The surface this antibody Fv covers on its target, a bacterial PE-PGRS family protein, centers on the end of a helix and the glycine-valine-proline loop that follows it, and extends to the nearby C-terminus. It offers exposed backbone groups, small hydrophobic side chains and an arginine at one edge.

Target sequence: MITVNVKPGSKKGPLVQTHDDGTLTIYVPERAVDGKANEAVTKLLAAHLGVPKSRLELVSGATARVKRFRVTP

Starting Fv: VH: QVQLVQSGAEVKKPGASVKVSCKAFGYNFKSQAIHWVRQAPGQGLEWVGWILGMDGVTNYAQKFQGRVTMTRDTSISTAYMELSRLRSDDTAVYYCARNSERQLAFLIWGQGTMVTVSS VL: DIQMTQSPSSVSASVGDRVTIACRASESIDDYLNWYQQRPGKAPQLLIYAASSLQSGVPSRFSGSGSGTDFTLTINSLQPEDFATYYCQQAYSDPFTFGGGTKLEIK

Structure prediction before any mutation:
Amino acid sequence: MITVNVKPGSKKGPLVQTHDDGTLTIYVPERAVDGKANEAVTKLLAAHLGVPKSRLELVSGATARVKRFRVTP
Amino acid sequence: QVQLVQSGAEVKKPGASVKVSCKAFGYNFKSQAIHWVRQAPGQGLEWVGWILGMDGVTNYAQKFQGRVTMTRDTSISTAYMELSRLRSDDTAVYYCARNSERQLAFLIWGQGTMVTVSS
Amino acid sequence: DIQMTQSPSSVSASVGDRVTIACRASESIDDYLNWYQQRPGKAPQLLIYAASSLQSGVPSRFSGSGSGTDFTLTINSLQPEDFATYYCQQAYSDPFTFGGGTKLEIK
Repeated sequence: MITVNVKPGSKKGPLVQTHDDGTLTIYVPERAVDGKANEAVTKLLAAHLGVPKSRLELVSGATARVKRFRVTP
Repeated sequence: QVQLVQSGAEVKKPGASVKVSCKAFGYNFKSQAIHWVRQAPGQGLEWVGWILGMDGVTNYAQKFQGRVTMTRDTSISTAYMELSRLRSDDTAVYYCARNSERQLAFLIWGQGTMVTVSS
Repeated sequence: DIQMTQSPSSVSASVGDRVTIACRASESIDDYLNWYQQRPGKAPQLLIYAASSLQSGVPSRFSGSGSGTDFTLTINSLQPEDFATYYCQQAYSDPFTFGGGTKLEIK
């Protein structure tokens, strides 16, 4: 499980910050309300981890700023 | 500085196994996958698989499925690739590599480990 | 698996020339195409990611173009240090397959 705190509509983005507790903060310029933020977050997280996007599953938080992902074999 | 340092060259007989190590420096080992790529003498690059540091999830190229095992030890920031039932066409330099921070592209490479399989 | 066909397999050129290397994917990979340079006895080095984005520290004489299935690496004004082998690689899905390589020899 990977916990991501999303900052949508951000001029900082695209940016990934890692924290000592193993959580991430991901900044994206896309706004939250049109689904583009979820896609941008997933793409950026996959690139950060070094795995293909197809191996990354959003488990919870589709409409929330705190999202949880799983990497699948 | 971000760096990957691999174990030394190995000479093996057919049928044996080899385990190559890749020690990571200068970044959060758990947060990123280590990829393994090999290159037979005079040949091109061939992707073997990846292992994600945080949970040890792996994915292998089909041709190595059943012969390769990738593991890691997060306490010493080290990834391992073990290849079993070696044959002469496994003779190659084995590289570990890590992606860049924001792109699926291998920015950081280990120096390579020559594995020679001969009778 | 996505097959990457790279051409030519070798090219001989002079300092100052323009060299173009092609890479074709067996199915669409969007812009998930990387280019690497490999000097003899060394690990590969990243040149281009996302089809056309130049990696930091790479000279601007290198450029990449294409999307979908057809991609090109161009080296403008070839320099002596550019003789090496070049590989394309798709990063769309595992297995992350490479092209067969193009050996660039300086006359």

All structures here are computer models, and every effect on binding is a prediction drawn from them, with nothing measured. Numbering runs sequentially along each chain and follows no antibody convention.

At the start, heavy-chain N99, Q32, A33 and H35 hydrogen-bond to the backbone of target A47, H48, L49 and G50, respectively. Heavy-chain W50, L52 and V57 in CDR-H2 cover the patch formed by target L49, V51, P52, V71 and P73. Light-chain F96 and D94 both lie against target P52, and the aspartate forms a salt bridge with target R55. Each mutant is built on the best design so far, the incumbent, and compared with it.

The first mutant combines heavy-chain S100G/L104I with light-chain F96L, and it is predicted to diminish binding sharply. In the incumbent, heavy-chain L104 rests on target G50 and V51, heavy-chain S100 grazes target A47, and light-chain F96 meets the target proline. The mutant cannot be placed reliably on the target, so its contacts are unknown. Glycine and a beta-branched isoleucine could reshape CDR-H3, but no single replacement can be blamed.

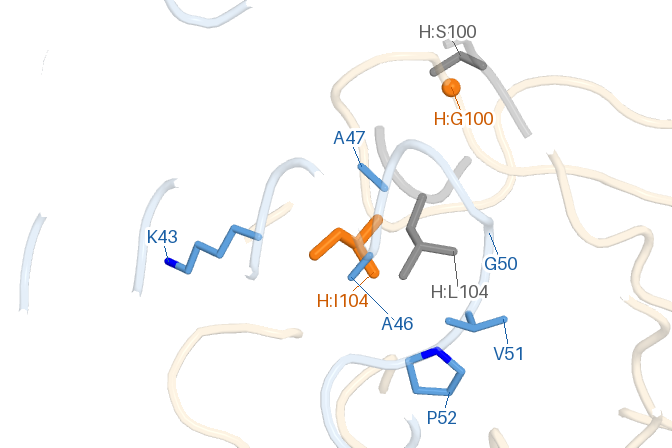
Heavy-chain S100G/L104I near target A47, G50, V51 and P52, with old side chains in gray, new ones in orange and target residues in blue. Only one of the repeated predictions is pictured each time, with dashes for its possible hydrogen bonds; the discussion ignores those that don't recur across predictions.

Heavy-chain E101A leaves predicted affinity about where it was. The glutamate only brushes target A47 and H48, and the alanine keeps a faint contact with H48. The carboxylate apparently contributes little, and the starting design remains the incumbent.

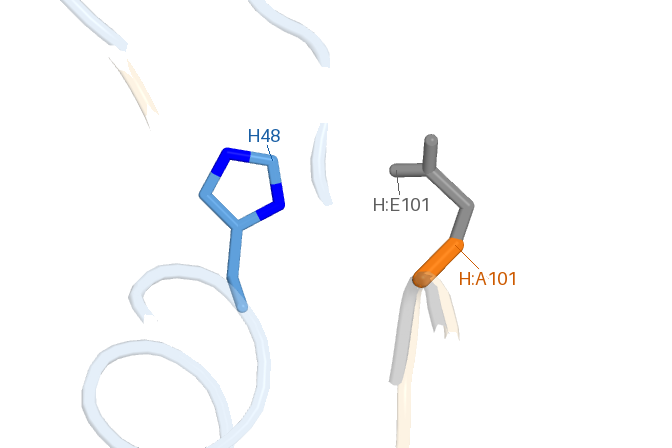
Heavy-chain E101A beside target H48.

With heavy-chain T58L/Q103F and light-chain D94Q, the modelled interaction gets weaker. Both heavy-chain positions stay marginal, near target P73 and A47 respectively. Light-chain Q94 still lies against target P52 but, being neutral, gives up the salt bridge to R55. CDR-H2 gains packing on the target's C-terminal residues, while heavy-chain contacts with target P14, L49 and G50 drop out. The missing charge pair is a plausible cause, though this mutant does not isolate it.

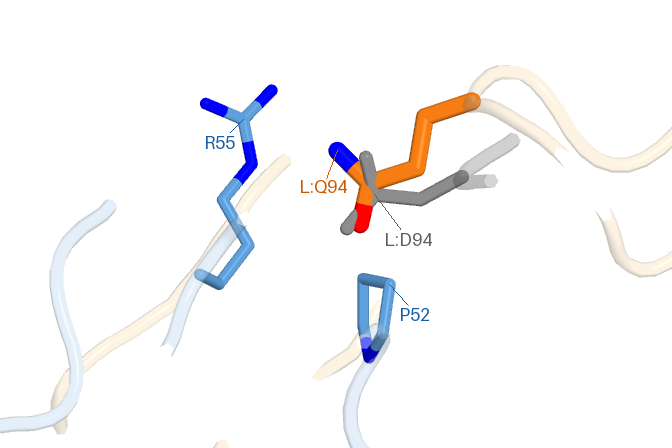
Light-chain D94Q with target P52 and R55.

Heavy-chain V57E together with light-chain Y32F/F96I is expected to reduce affinity greatly, and no trustworthy complex emerges. The glutamate puts a charge where valine lay against target P73, and the isoleucine changes the shape presented to target P52. Light-chain Y32 had only skimmed target K43. Either packing change could be responsible, but the effects cannot be separated.

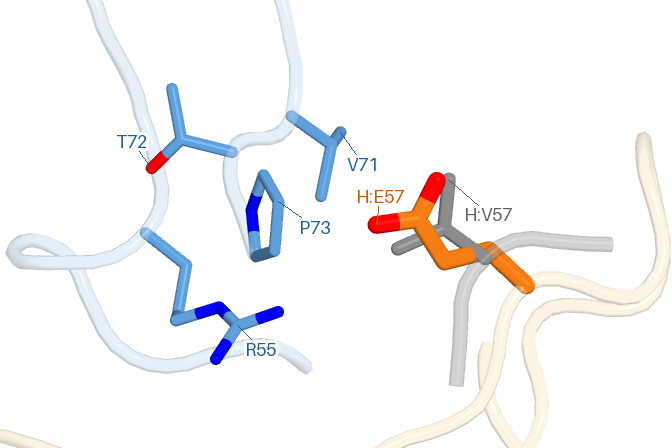
Heavy-chain V57E near target R55, V71, T72 and P73.

Heavy-chain M54V/V57M/E101K is predicted to diminish binding. The short valine loses the contact that M54 made with target I2, while the new methionine at 57 spreads from target P73 onto V71 and T72. The lysine stays as peripheral as the glutamate was, and heavy-chain Q32 gains packing against target H48. Wider coverage of the C-terminus does not bring a net benefit in this combination.

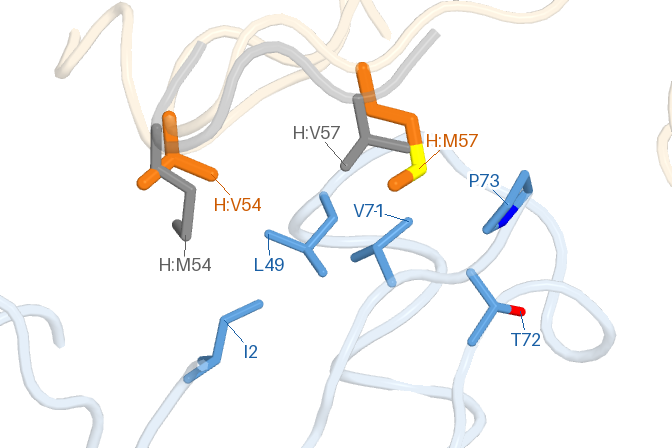
Heavy-chain M54V/V57M with target I2, L49, V71, T72 and P73.

For heavy-chain M54K alone, the modelled interaction is essentially unchanged. Methionine's packing against target I2 gives way to glancing contacts between the lysine and target M1, I2 and G22. The I2 contact therefore seems dispensable, which suggests that its loss was not the main problem in the previous mutant.

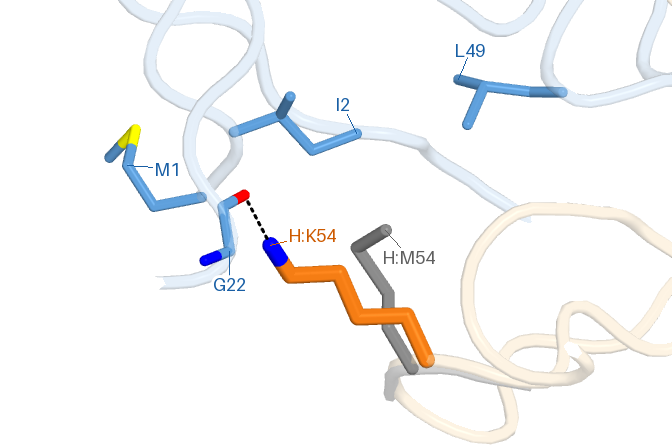
Heavy-chain M54K among target M1, I2, G22 and L49.

Combining heavy-chain T58L with light-chain Y32W/D94L makes the modelled interaction much weaker. No dependable binding geometry is found, so only the old contacts can guide us. Leucine cannot keep the aspartate's salt bridge to target R55, and tryptophan adds bulk near target K43. Both mutants lacking light-chain D94 have fared poorly, but both also carry heavy-chain T58L, so the case for the salt bridge remains circumstantial.

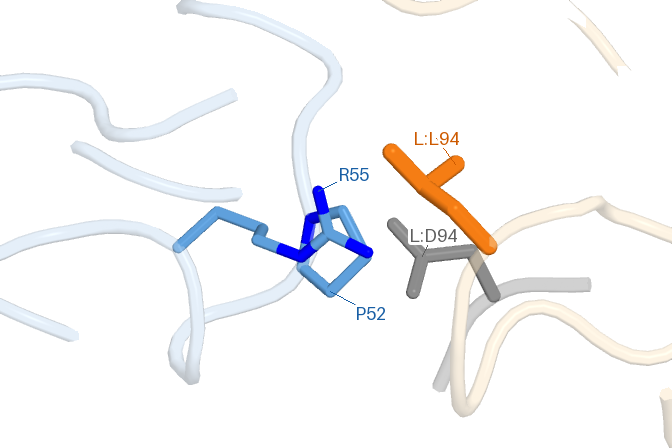
Light-chain D94L beside target P52 and R55.

Light-chain F96W is expected to reduce affinity by a wide margin. Tryptophan sits against target P52 as phenylalanine did, but the hydrogen bonds at the helix end rearrange. Heavy-chain N99 loses its bond to the backbone of target A47, while heavy-chain Q32 picks one up there and leans on target H48. The indole is probably too large for this spot, near where the two variable domains meet, and shifts the fit of the heavy chain.

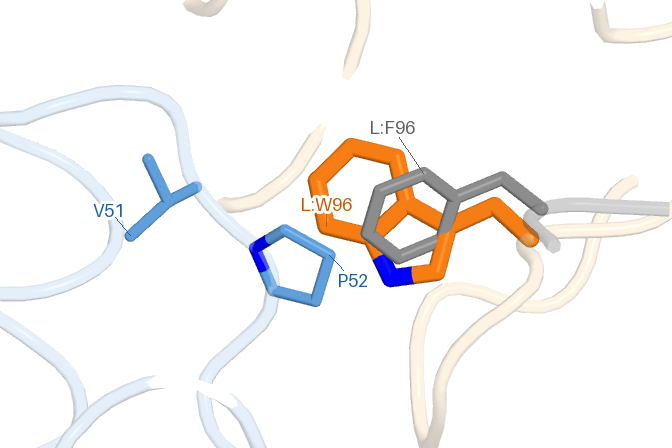
Light-chain F96W at target V51 and P52, with the old binder superimposed on the new pose.

Predicted binding diminishes with heavy-chain V57F. The ring reaches target V71 and T72 as well as P73, but heavy-chain L52 loses its own contact with target V71. The larger residue seems to compete with a neighbor for the same surface. As with methionine here, touching more of the target does not make a better design.

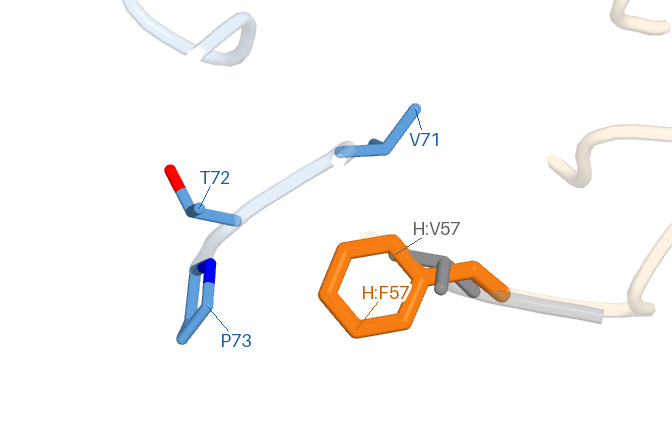
Heavy-chain V57F against target V71, T72 and P73.

Heavy-chain S31Q is expected to enhance affinity. Serine at this CDR-H1 position hardly reaches target H48 and L49, whereas glutamine hydrogen-bonds to H48 and to the backbone of target G22. The longer side chain presumably carries its amide to polar partners that serine is too short to engage. This mutant becomes the incumbent.

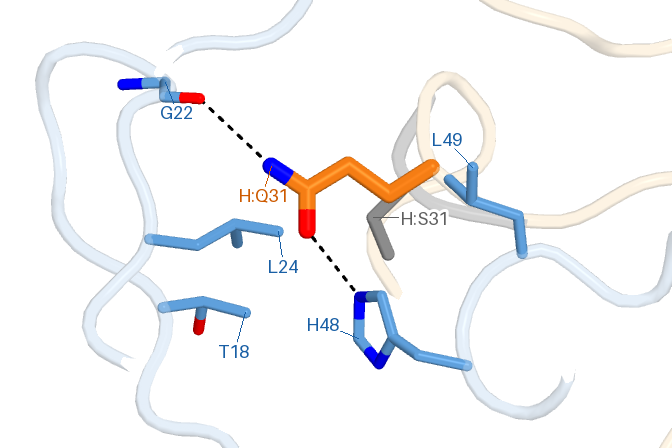
Heavy-chain S31Q with target T18, G22, L24, H48 and L49.

On this new background, heavy-chain E101A makes no appreciable difference to predicted binding. Glutamate and alanine alike sit at the fringe of target A47 and H48, in keeping with the earlier result. The incumbent still carries S31Q alone.

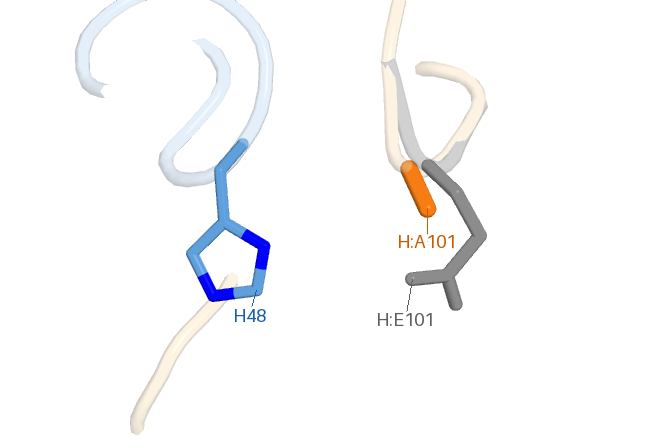
Heavy-chain E101A next to target H48.

The modelled interaction gets weaker with heavy-chain H35Q. Glutamine preserves histidine's hydrogen bond to the backbone of target G50, but heavy-chain N99 trades its bond to the A47 backbone for one to G50. The rigid imidazole may help organize the neighboring polar groups in a way that a flexible amide cannot.

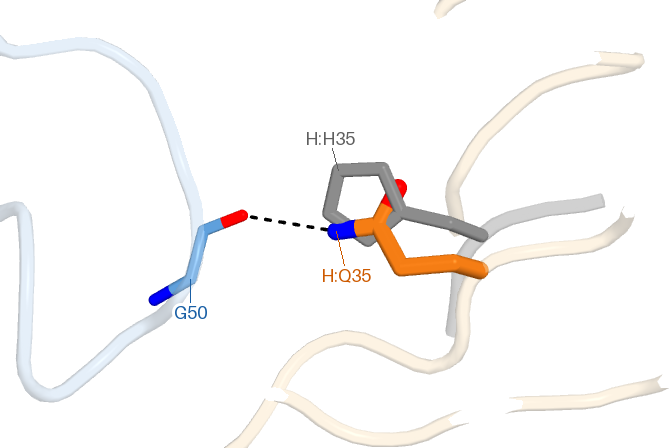
Heavy-chain H35Q at target G50.

Light-chain F96L, now on its own, is predicted to boost binding. Leucine touches target P52 more lightly than phenylalanine did, but heavy-chain L104 now packs against that proline and light-chain D94 presses onto target R55, while heavy-chain A33 eases off target G50. A smaller side chain may let its neighbors settle around the proline, which fits the penalty for tryptophan. The replacement joins heavy-chain S31Q in the incumbent. It was also part of the first mutant, whose poor showing now seems more likely to reflect the CDR-H3 replacements, although the backgrounds differ.

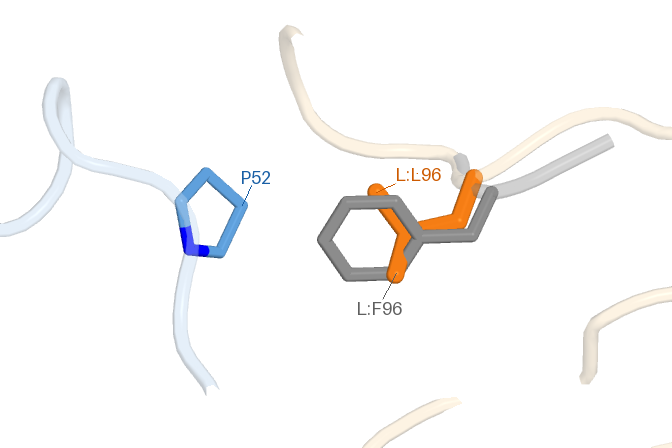
Light-chain F96L beside target P52.

A large reduction in affinity is expected from heavy-chain N59D. Asparagine lies at the margin of target R55 and P73, whereas aspartate packs against R55 and forms a salt bridge with it. Meanwhile light-chain D94 loses its packing on that arginine, heavy-chain V57 comes off target P73, and heavy-chain N99 loses the hydrogen bond it makes in the incumbent to the backbone of target H48. A second carboxylate may compete for an arginine that already has a partner, pulling the rest of the interface out of position.

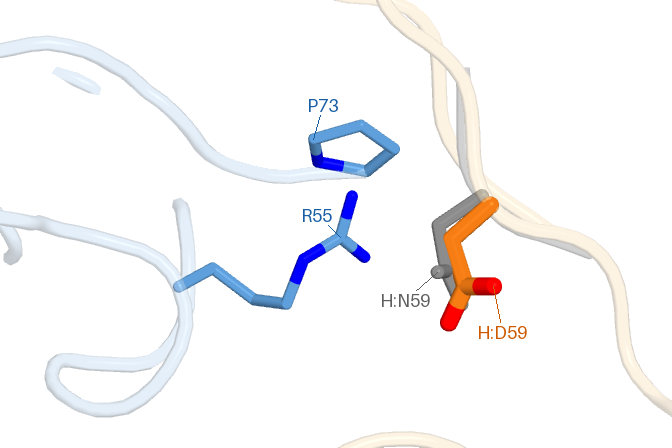
Heavy-chain N59D with target R55 and P73.

With heavy-chain E101A/Q103S and light-chain L96M, the modelled interaction gets stronger. The heavy-chain positions only graze the end of the target helix, before and after. Methionine restores packing against target P52, heavy-chain V57 gains contact with target V71, and light-chain D94 packs less closely on target R55 while keeping the salt bridge. A flexible, unbranched side chain may fit the proline without crowding it. E101A was neutral alone, but the roles of L96M and Q103S cannot be told apart. All three replacements pass into the incumbent.

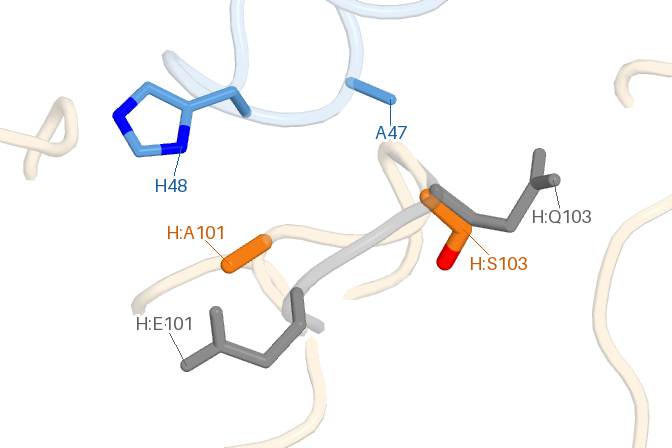
Heavy-chain E101A/Q103S near target A47 and H48.

Heavy-chain N99E is predicted to diminish binding severely. Asparagine hydrogen-bonds to the backbone of target A47 and H48 and lies against G50, while the glutamate mutant yields no credible docked arrangement. The C-terminal end of a helix exposes carbonyl oxygens that suit a hydrogen-bond donor. A longer, negatively charged side chain with no donor is probably repelled there.

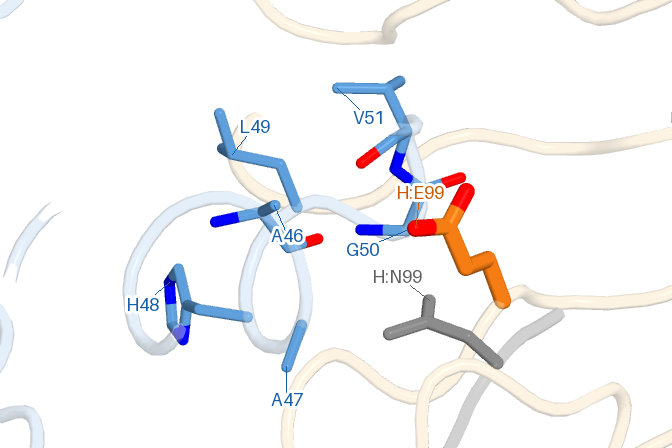
Heavy-chain N99E along target A46 to V51, with the mutant superimposed on the earlier design's pose.

Heavy-chain Q32M is expected to reduce affinity. Glutamine hydrogen-bonds to the backbone of target H48 and rests on L49, whereas methionine only skims both. Heavy-chain Q31 also loses its bond to target H48 and heavy-chain V57 leaves target V71, although heavy-chain L104 gains contact with target A47. The amide seems to anchor this stretch of CDR-H1, which a nonpolar side chain of similar length cannot do.

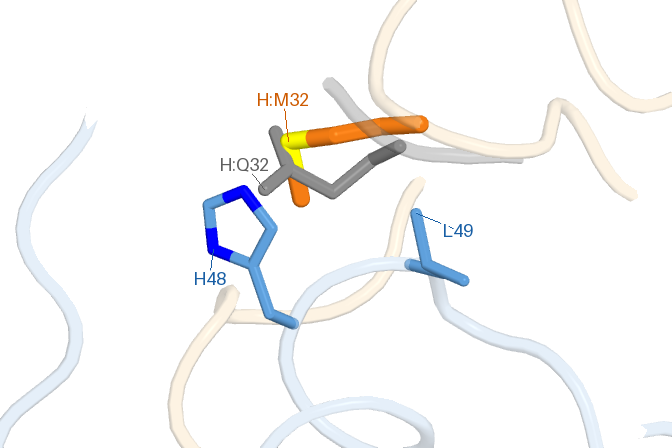
Heavy-chain Q32M with target H48 and L49.

The best design overall carries heavy-chain S31Q/E101A/Q103S and light-chain F96M. Its interface is modelled with confidence, and it is predicted to bind far more strongly than the starting Fv.

Final Fv: VH: QVQLVQSGAEVKKPGASVKVSCKAFGYNFKQQAIHWVRQAPGQGLEWVGWILGMDGVTNYAQKFQGRVTMTRDTSISTAYMELSRLRSDDTAVYYCARNSARSLAFLIWGQGTMVTVSS VL: DIQMTQSPSSVSASVGDRVTIACRASESIDDYLNWYQQRPGKAPQLLIYAASSLQSGVPSRFSGSGSGTDFTLTINSLQPEDFATYYCQQAYSDPMTFGGGTKLEIK

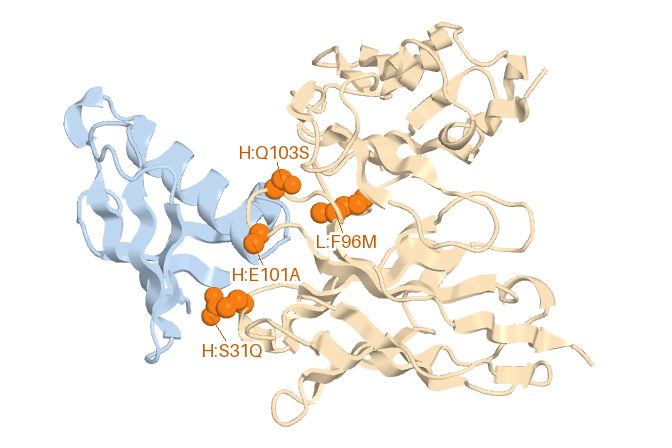
The whole final complex, with the target in pale blue, the binder in pale orange and the side chains that differ from the start as orange spheres.

For this target, the predictions favor neutral hydrogen-bonding groups along the exposed backbone from A47 to G50. Heavy-chain Q32, H35 and N99 supply them, together with the backbone of heavy-chain A33, and a glutamine at heavy-chain 31 adds the reach to bond with target H48. Around target P52, they favor a medium-sized, flexible hydrophobic residue at light-chain 96, methionine or leucine, alongside heavy-chain L104. Light-chain D94 is probably best kept as the partner of target R55. Heavy-chain W50, L52 and a compact V57 cover the hydrophobic patch running out to target V71 and P73, while heavy-chain 54 tolerates lysine and 101 tolerates alanine.

The models disfavor tryptophan at light-chain 96, extra bulk at heavy-chain 57, an acid at heavy-chain 59 or 99, and loss of the amide at heavy-chain 32 or the imidazole at 35. Even a new salt bridge or broader packing can lower predicted affinity when it comes at the expense of contacts already in place.